The target is the toxin YoeB from Vibrio, possibly represented here by a single domain, and the binder is a nanobody of 123 residues.

Target sequence: MSHWRINKSAVRWSRPISSAAQRNFDLFQNEIFHNGTDPRHAADEFDSHVECLDKGNNVWSIRLSQRDRVVFRLDETDHVCIIEGVGGHY

Starting nanobody: QVQLQESGGGLVQAGGSLRLSCTASGRTSSLRVMGWFRQAPGKDREFVAAIDLRRGSTDNAGSVKGRFTISRDNAKNTVYLQMNSLKPEDTAVYYCAAGEKLAFDPDNEELYWGQGTQVTVSS

Here is the predicted structure of the unmutated complex.
Amino acid sequence: MSHWRINKSAVRWSRPISSAAQRNFDLFQNEIFHNGTDPRHAADEFDSHVECLDKGNNVWSIRLSQRDRVVFRLDETDHVCIIEGVGGHY
Amino acid sequence: QVQLQESGGGLVQAGGSLRLSCTASGRTSSLRVMGWFRQAPGKDREFVAAIDLRRGSTDNAGSVKGRFTISRDNAKNTVYLQMNSLKPEDTAVYYCAAGEKLAFDPDNEELYWGQGTQVTVSS
Repeated sequence: MSHWRINKSAVRWSRPISSAAQRNFDLFQNEIFHNGTDPRHAADEFDSHVECLDKGNNVWSIRLSQRDRVVFRLDETDHVCIIEGVGGHY
Repeated sequence: QVQLQESGGGLVQAGGSLRLSCTASGRTSSLRVMGWFRQAPGKDREFVAAIDLRRGSTDNAGSVKGRFTISRDNAKNTVYLQMNSLKPEDTAVYYCAAGEKLAFDPDNEELYWGQGTQVTVSS
């Protein structure tokens, strides 16, 4: 079973997020970090508004609140969830 | 489809303890998360604590970490908030909430909500 990891080294924060949005972000990350869960599966169980933003580059988003989301990219080769943006991403 | 009923609120002196309960009824098999928010007069509703009903993992807001503990009973339909070392700034209406997905934010239109129970901490 492949074990997924998170990489946040290049994350871009477009704005500060509320404590509730931060908790949601932490929960999403912790599902992957602690359990190695496929980020698409974690996203689907986390949020009914999961979107694939770019199929060719494997870029996805989930909603943290009505105003904020996280954008992440999946590296299928190394099983890495790369967090690219947090906040009011466009 | 899901109803939530809180209990256990009241008046307590600073340093004291209370235990809040929330019981879910109706179509409860679809629930994934349950927990608590609170709202003080003139403030926005804020996250307090939540439990993942499938995995049993819990988390708390930083402001209550180490003082509040969320748990559930073996029946899975009731969650508790044990509130210790209470401070006047913990005074608020406490709302139970539940969701079918893990996201747990106060503006989430997919959450079910209880009616609220008042907690008042006197100095």

The site on the target comprises the helical residues Ala20, Arg23, Asn24, Leu27, Glu31, Asn35, Asp44, Glu45 and Phe46, the strand residue Arg63, and the loop residues Asp47 to His49 and Leu64 to Gln66. Numbering is sequential along each chain and follows no antibody scheme. All structures and effects described here are computed predictions, and none has been measured.

At the outset, the binder's CDR3 runs along target residues 44 to 48 and reaches Asn24, Arg63 and Gln66. Arginines in CDR1 and CDR2 pair with the target's Glu45 and Glu31, while binder Phe47 and Asp59 meet target Arg23. Each candidate makes substitutions in the binder and is compared with the baseline, the best design up to that point.

The binder bearing tyrosine in place of Arg55 is predicted to engage the target less tightly than the baseline does. This CDR2 arginine forms a salt bridge with target Glu31, and with tyrosine the binder has no reliable placement. The loss of positive charge opposite an acidic residue is a likely cause. Arg55 stays.

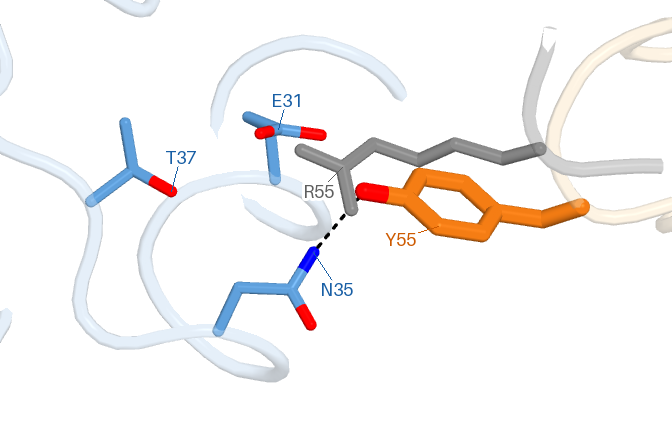
Tyrosine in place of Arg55 near target Glu31, Asn35 and Thr37, with the old side chain gray, the new one orange and target residues blue. Here and below, any dashes link polar atoms that lie close in one sampled model; the text goes by what most predictions agree on, which may be fewer bonds.

Serine in place of Asp59, leucine in place of Pro106 and tyrosine in place of Glu110 together hurt predicted binding badly. In the baseline, Asp59 of CDR2 forms a salt bridge with target Arg23, while in CDR3 Pro106 grazes target Ala20 and Glu110 hydrogen-bonds to target Ser48. The candidate has no dependable pose and is set aside. It removes two negative charges and a proline that may stiffen the loop, but their separate effects are unknown.

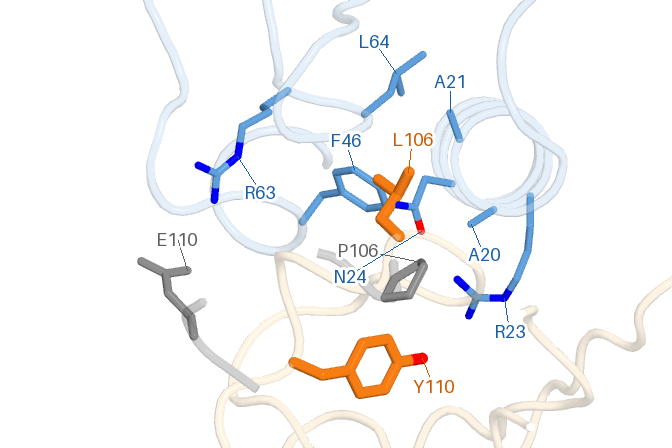
Tyrosine in place of Glu110 and leucine in place of Pro106, overlaid on the earlier pose, with target Ala20, Arg23, Asn24 and Arg63.

Benchmarked against the baseline, the candidate with alanine in place of Val33 ranks far lower for predicted binding. This CDR1 valine has no persistent contact with the target, so the contacts do not explain why the pose becomes uncertain. It may support the neighbouring loops, and it is retained.

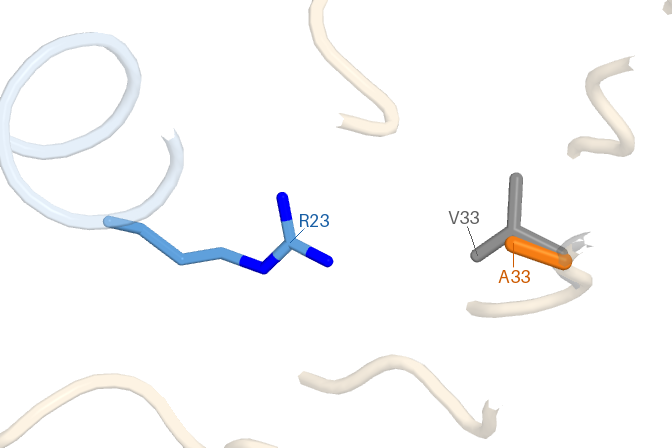
Alanine in place of Val33, overlaid on the earlier pose, with target Arg23.

If the binder acquires glutamine in place of Asp107, the complex is expected to be much less stable. This CDR3 aspartate rests against target Gln66 and hydrogen-bonds to it through the backbone. Glutamine could in principle make the same bond, yet no clear binding geometry emerges. The short, charged side chain may help shape the loop, and the baseline keeps it.

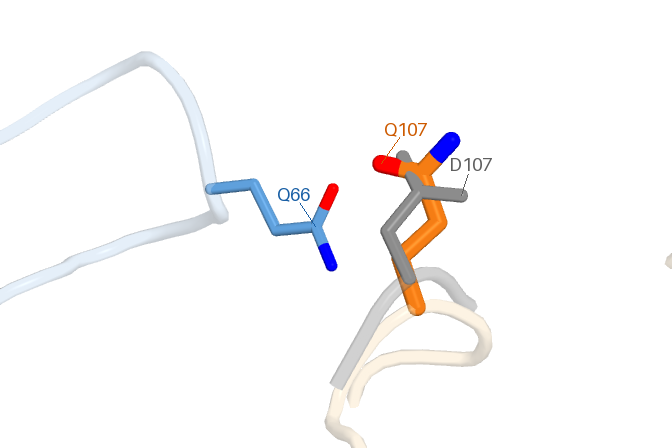
Glutamine in place of Asp107, beside target Gln66.

With isoleucine in place of Leu102, the binder is predicted to engage the target more tightly than the baseline does. Both residues make main-chain hydrogen bonds from CDR3 to target Glu45 and Phe46, and both lie against Phe46. Isoleucine also reaches target Leu27 and Glu45, although binder Asp59 loses its close packing with target Arg23. Branching at the beta carbon favors an extended backbone and may fit this hydrophobic patch better. The candidate becomes the baseline.

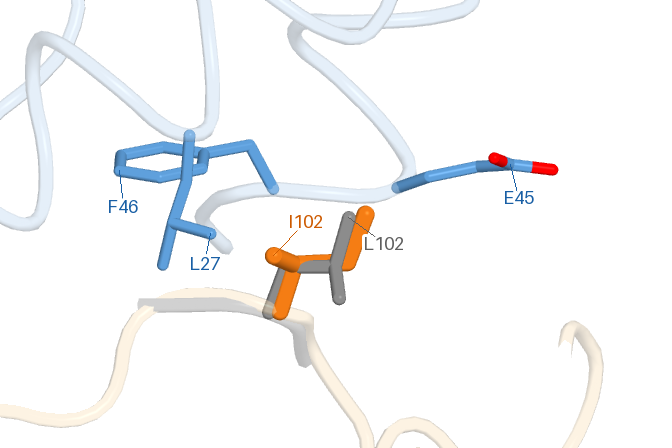
Isoleucine in place of Leu102, among target Leu27, Glu45 and Phe46.

Lysine in place of Arg54 helps predicted binding. Either residue at this CDR2 position forms a salt bridge with target Glu45. Elsewhere, binder Glu109 gains a hydrogen bond to target Gln66, while binder Asp107 no longer rests against that residue. The slimmer lysine may allow a small adjustment of the pose, though the local contacts offer no clear explanation. Lys54 joins Ile102 in the baseline.

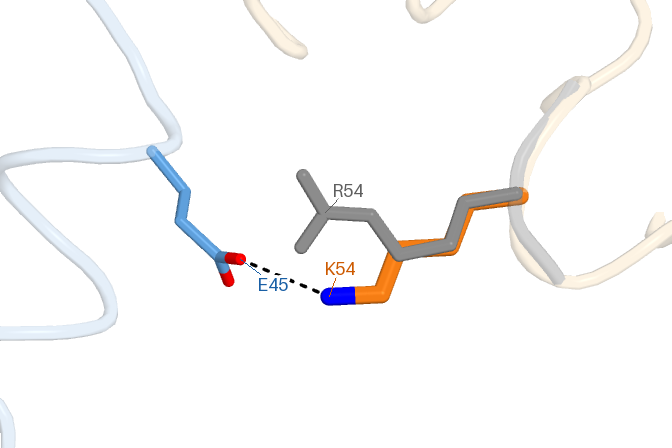
Lysine in place of Arg54, opposite target Glu45.

Set against this baseline, the candidate with asparagine in place of Glu109 ranks far lower for predicted binding. The CDR3 glutamate forms a salt bridge with target Arg63 and hydrogen bonds with target His49 and Gln66. Asparagine is shorter and neutral, so it probably cannot maintain that network, and the binder finds no settled position. Glu109 is kept.

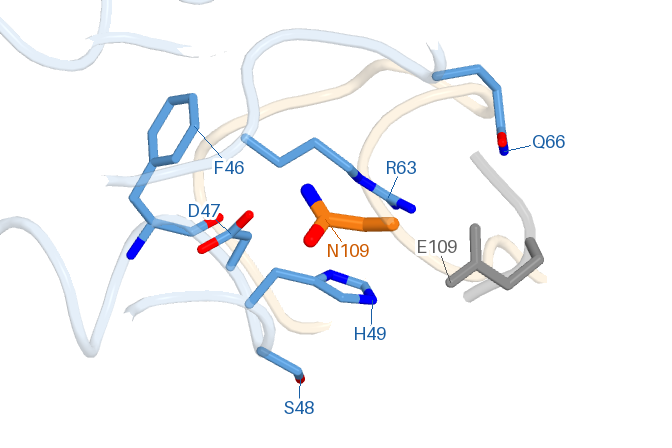
Asparagine in place of Glu109, overlaid on the earlier pose, with target His49, Arg63 and Gln66.

Given tyrosine in place of Asp105, the complex is expected to be less stable. The CDR3 aspartate hydrogen-bonds to target Asn24, whereas tyrosine lies against target Leu64 and Ser65. Binder Asp59 and Asp107 regain their packing with the target, but the hydrogen bonds from binder Asp107 and Glu109 to target Gln66 disappear. In this setting, the added surface apparently does not repay the lost polar contacts. The baseline is unchanged.

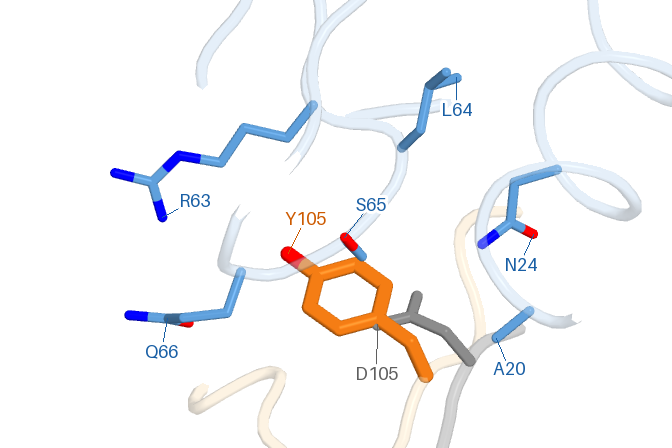
Tyrosine in place of Asp105, near target Asn24, Leu64, Ser65 and Gln66.

The binder bearing serine in place of both Arg32 and Arg55, along with threonine in place of Ile102, is predicted to engage the target far less tightly than the baseline does. Arg32 in CDR1 pairs with target Glu45, Arg55 pairs with Glu31 and touches Asn35, and Ile102 covers the patch around Leu27 and Phe46. The candidate has no well-defined pose and is dropped. Losing two positive charges and some hydrophobic bulk could each contribute.

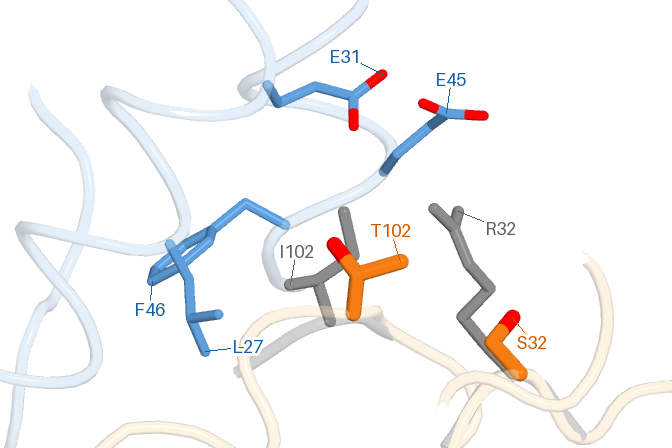
Threonine in place of Ile102 and serine in place of Arg32, overlaid on the earlier pose, with target Leu27, Glu31, Glu45 and Phe46.

Lysine in place of Arg32 hurts predicted binding severely. The arginine forms a salt bridge with target Glu45, and although lysine preserves the charge, the binder's placement becomes unreliable. With the rest of this baseline held fixed, arginine's reach or broader hydrogen bonding may matter. The substitution is not adopted here.

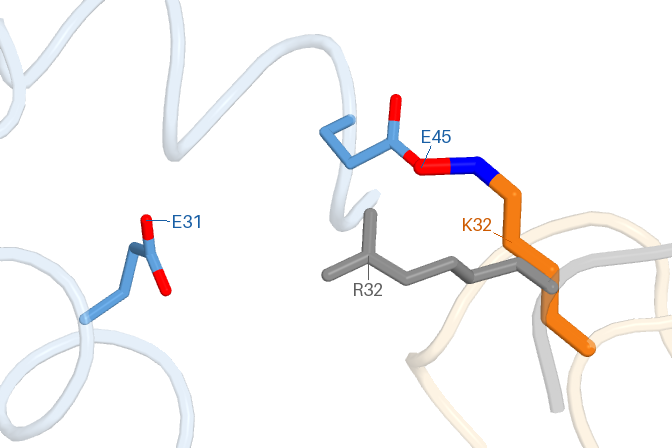
Lysine in place of Arg32, near target Glu31 and Glu45.

Relative to the baseline, the candidate with leucine in place of Phe104, aspartate in place of Glu109 and glutamine in place of Glu110 ranks far lower for predicted binding. Leu104 keeps the backbone hydrogen bond to target Asn24 and adds contact with Arg23. However, Asp109 and Gln110 make no lasting contacts, giving up the glutamates' links to target Ser48, His49, Arg63 and Gln66. Binder Asp105 also loses its bond to Asn24, and Ile102 its packing with Glu45, despite some gains at target Arg23 and Ser48. The lost polar network is a plausible cause, though no substitution is isolated. None is kept.

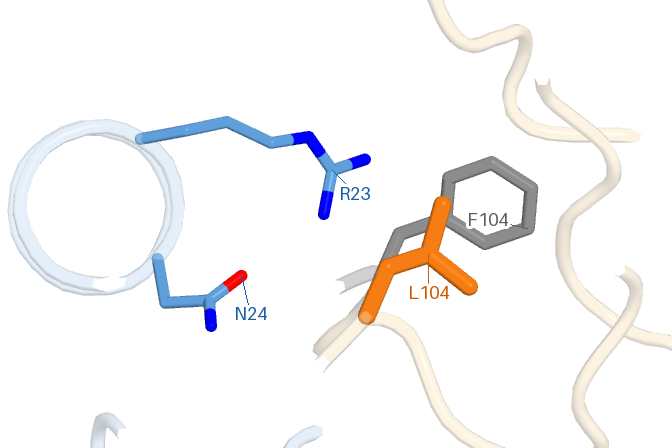
Leucine in place of Phe104, beside target Arg23 and Asn24.

Should the binder acquire histidine in place of Asp107, the complex is expected to be much less stable. In this baseline, the aspartate's only contact is its backbone hydrogen bond to target Gln66. Histidine, like glutamine, leaves the pose unresolved, again suggesting a role for the aspartate in loop shape or charge. Asp107 remains.

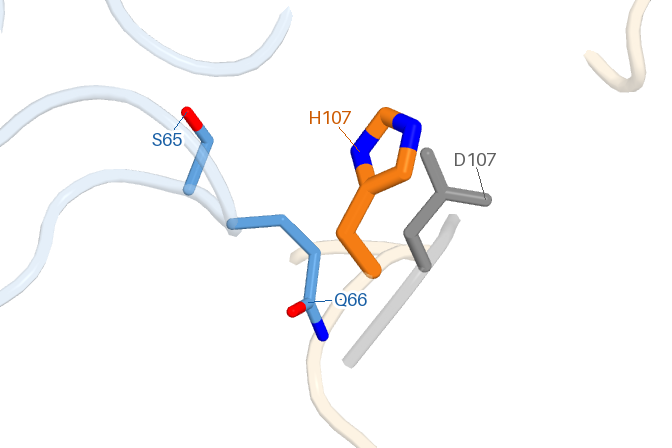
Histidine in place of Asp107, overlaid on the earlier pose, with target Ser65 and Gln66.

With leucine back in place of Ile102, the binder is predicted to engage the target far less tightly than the baseline does. Leucine still touches target Phe46 and keeps the main-chain bond to Glu45. It loses the main-chain bond to Phe46 and the packing with Leu27 and Glu45. This supports the inference that isoleucine's shape helps hold the two backbones together, and Ile102 stays.

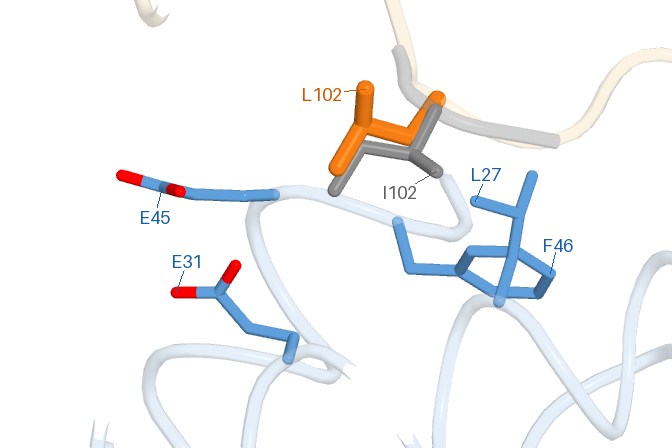
Leucine in place of Ile102, among target Leu27, Glu31, Glu45 and Phe46.

Arginine in place of Lys54, asparagine in place of Asp105 and tyrosine in place of Asp107 together hurt predicted binding greatly. The original residues bond to target Glu45, Asn24 and Gln66, respectively, and the candidate has no trustworthy pose. The result agrees with the earlier preferences for Lys54 and Asp107 but cannot be assigned to one position. The baseline stands.

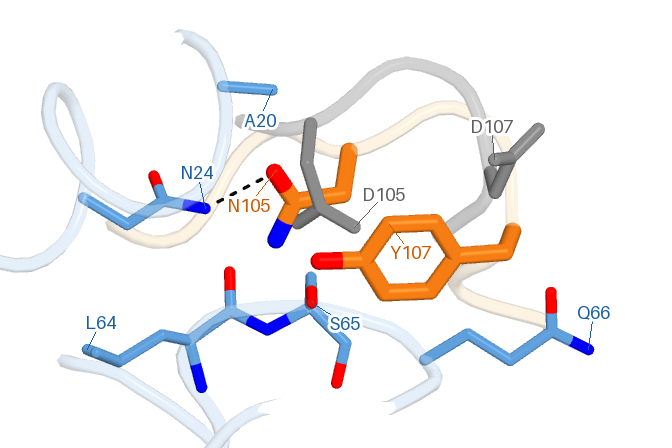
Asparagine in place of Asp105 and tyrosine in place of Asp107, near target Asn24, Leu64, Ser65 and Gln66.

Compared with the baseline, the candidate with valine in place of Lys101 ranks far lower for predicted binding. This CDR3 lysine stretches along target Glu45, Phe46 and Asp47 and hydrogen-bonds to the backbone of Asp44. Valine has neither the length nor the amino group to do so, which probably explains the absence of a convincing pose. Lys101 is retained.

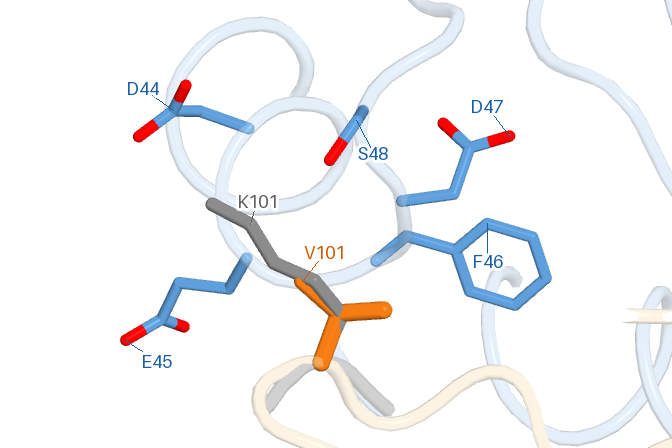
Valine in place of Lys101, overlaid on the earlier pose, with target Asp44 to Ser48.

Assuming the binder acquires lysine in place of Arg32, leucine in place of Ala103 and tyrosine in place of Asp105, the complex is expected to be more stable. Lys32 keeps the salt bridge with target Glu45 and also lies against it. In CDR3, Ala103 touches only target Phe46, whereas leucine preserves the main-chain bond there and extends to Asn24, Asp47, Arg63 and Leu64. Tyr105 gives up the bond to Asn24 and rests against target Ser65 and Gln66.

Elsewhere, binder Asp59, Lys101 and Glu110 gain contacts with target Arg23, Ser48 and His49, respectively. Binder Lys54 loses its salt bridge, and Ile102 its packing with target Leu27 and Glu45. Because Lys32 and Tyr105 are each unfavorable alone, it is tempting to credit Leu103 with filling spare room. It is never tested alone, however, so the gain belongs to the combination. All three substitutions are adopted.

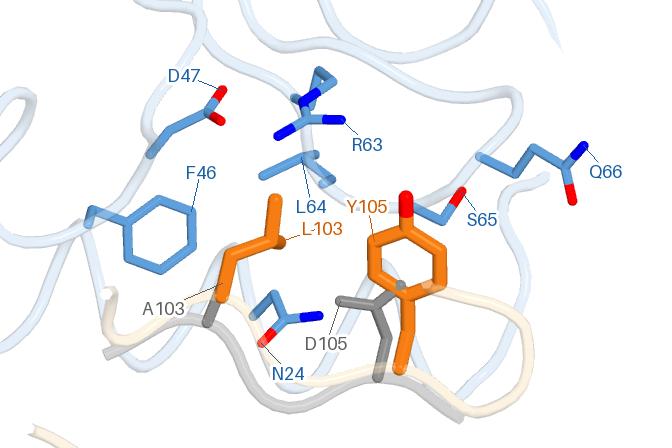
Leucine in place of Ala103 and tyrosine in place of Asp105, with target Asn24, Phe46, Asp47 and Arg63 to Gln66.

This candidate is the best design overall. It differs from the start at Lys32, Lys54, Ile102, Leu103 and Tyr105, has a confidently modelled interface, and is predicted to bind far better.

Final nanobody: QVQLQESGGGLVQAGGSLRLSCTASGRTSSLKVMGWFRQAPGKDREFVAAIDLKRGSTDNAGSVKGRFTISRDNAKNTVYLQMNSLKPEDTAVYYCAAGEKILFYPDNEELYWGQGTQVTVSS

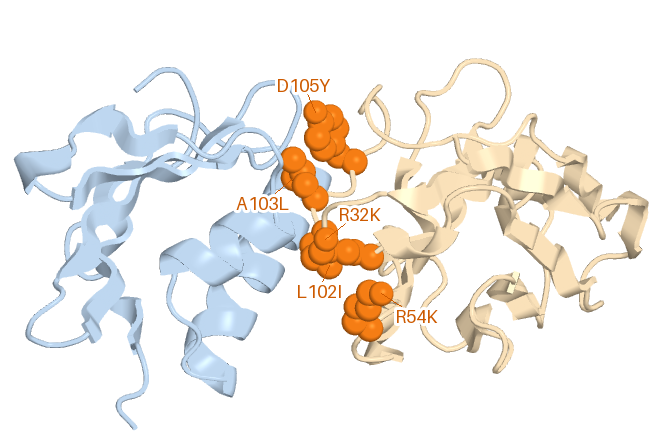
The whole final complex, with the target pale blue, the binder pale orange and side chains that differ from the start as orange spheres.

For this target, the predictions favor a CDR3 that pairs its backbone with target Glu45 and Phe46. That segment is best served by a long, basic lysine at binder position 101, isoleucine at 102 and, in the company of Lys32 and Tyr105, leucine at 103. Around it, they favor complementary charges: basic residues at binder positions 32 and 55 for target Glu45 and Glu31, aspartate at 59 for target Arg23, and glutamates at 109 and 110 near target Ser48, His49 and Arg63. In the final design, Glu110 supplies the salt bridge to Arg63.

The predictions disfavor stripping these charges, shortening the binder's Lys101 or Glu109, replacing its Asp107, or trimming its Val33, even though that valine makes no steady contact. They also favor judging substitutions in context, since lysine at 32 and tyrosine at 105 appear in the best design despite each weakening predicted binding on its own.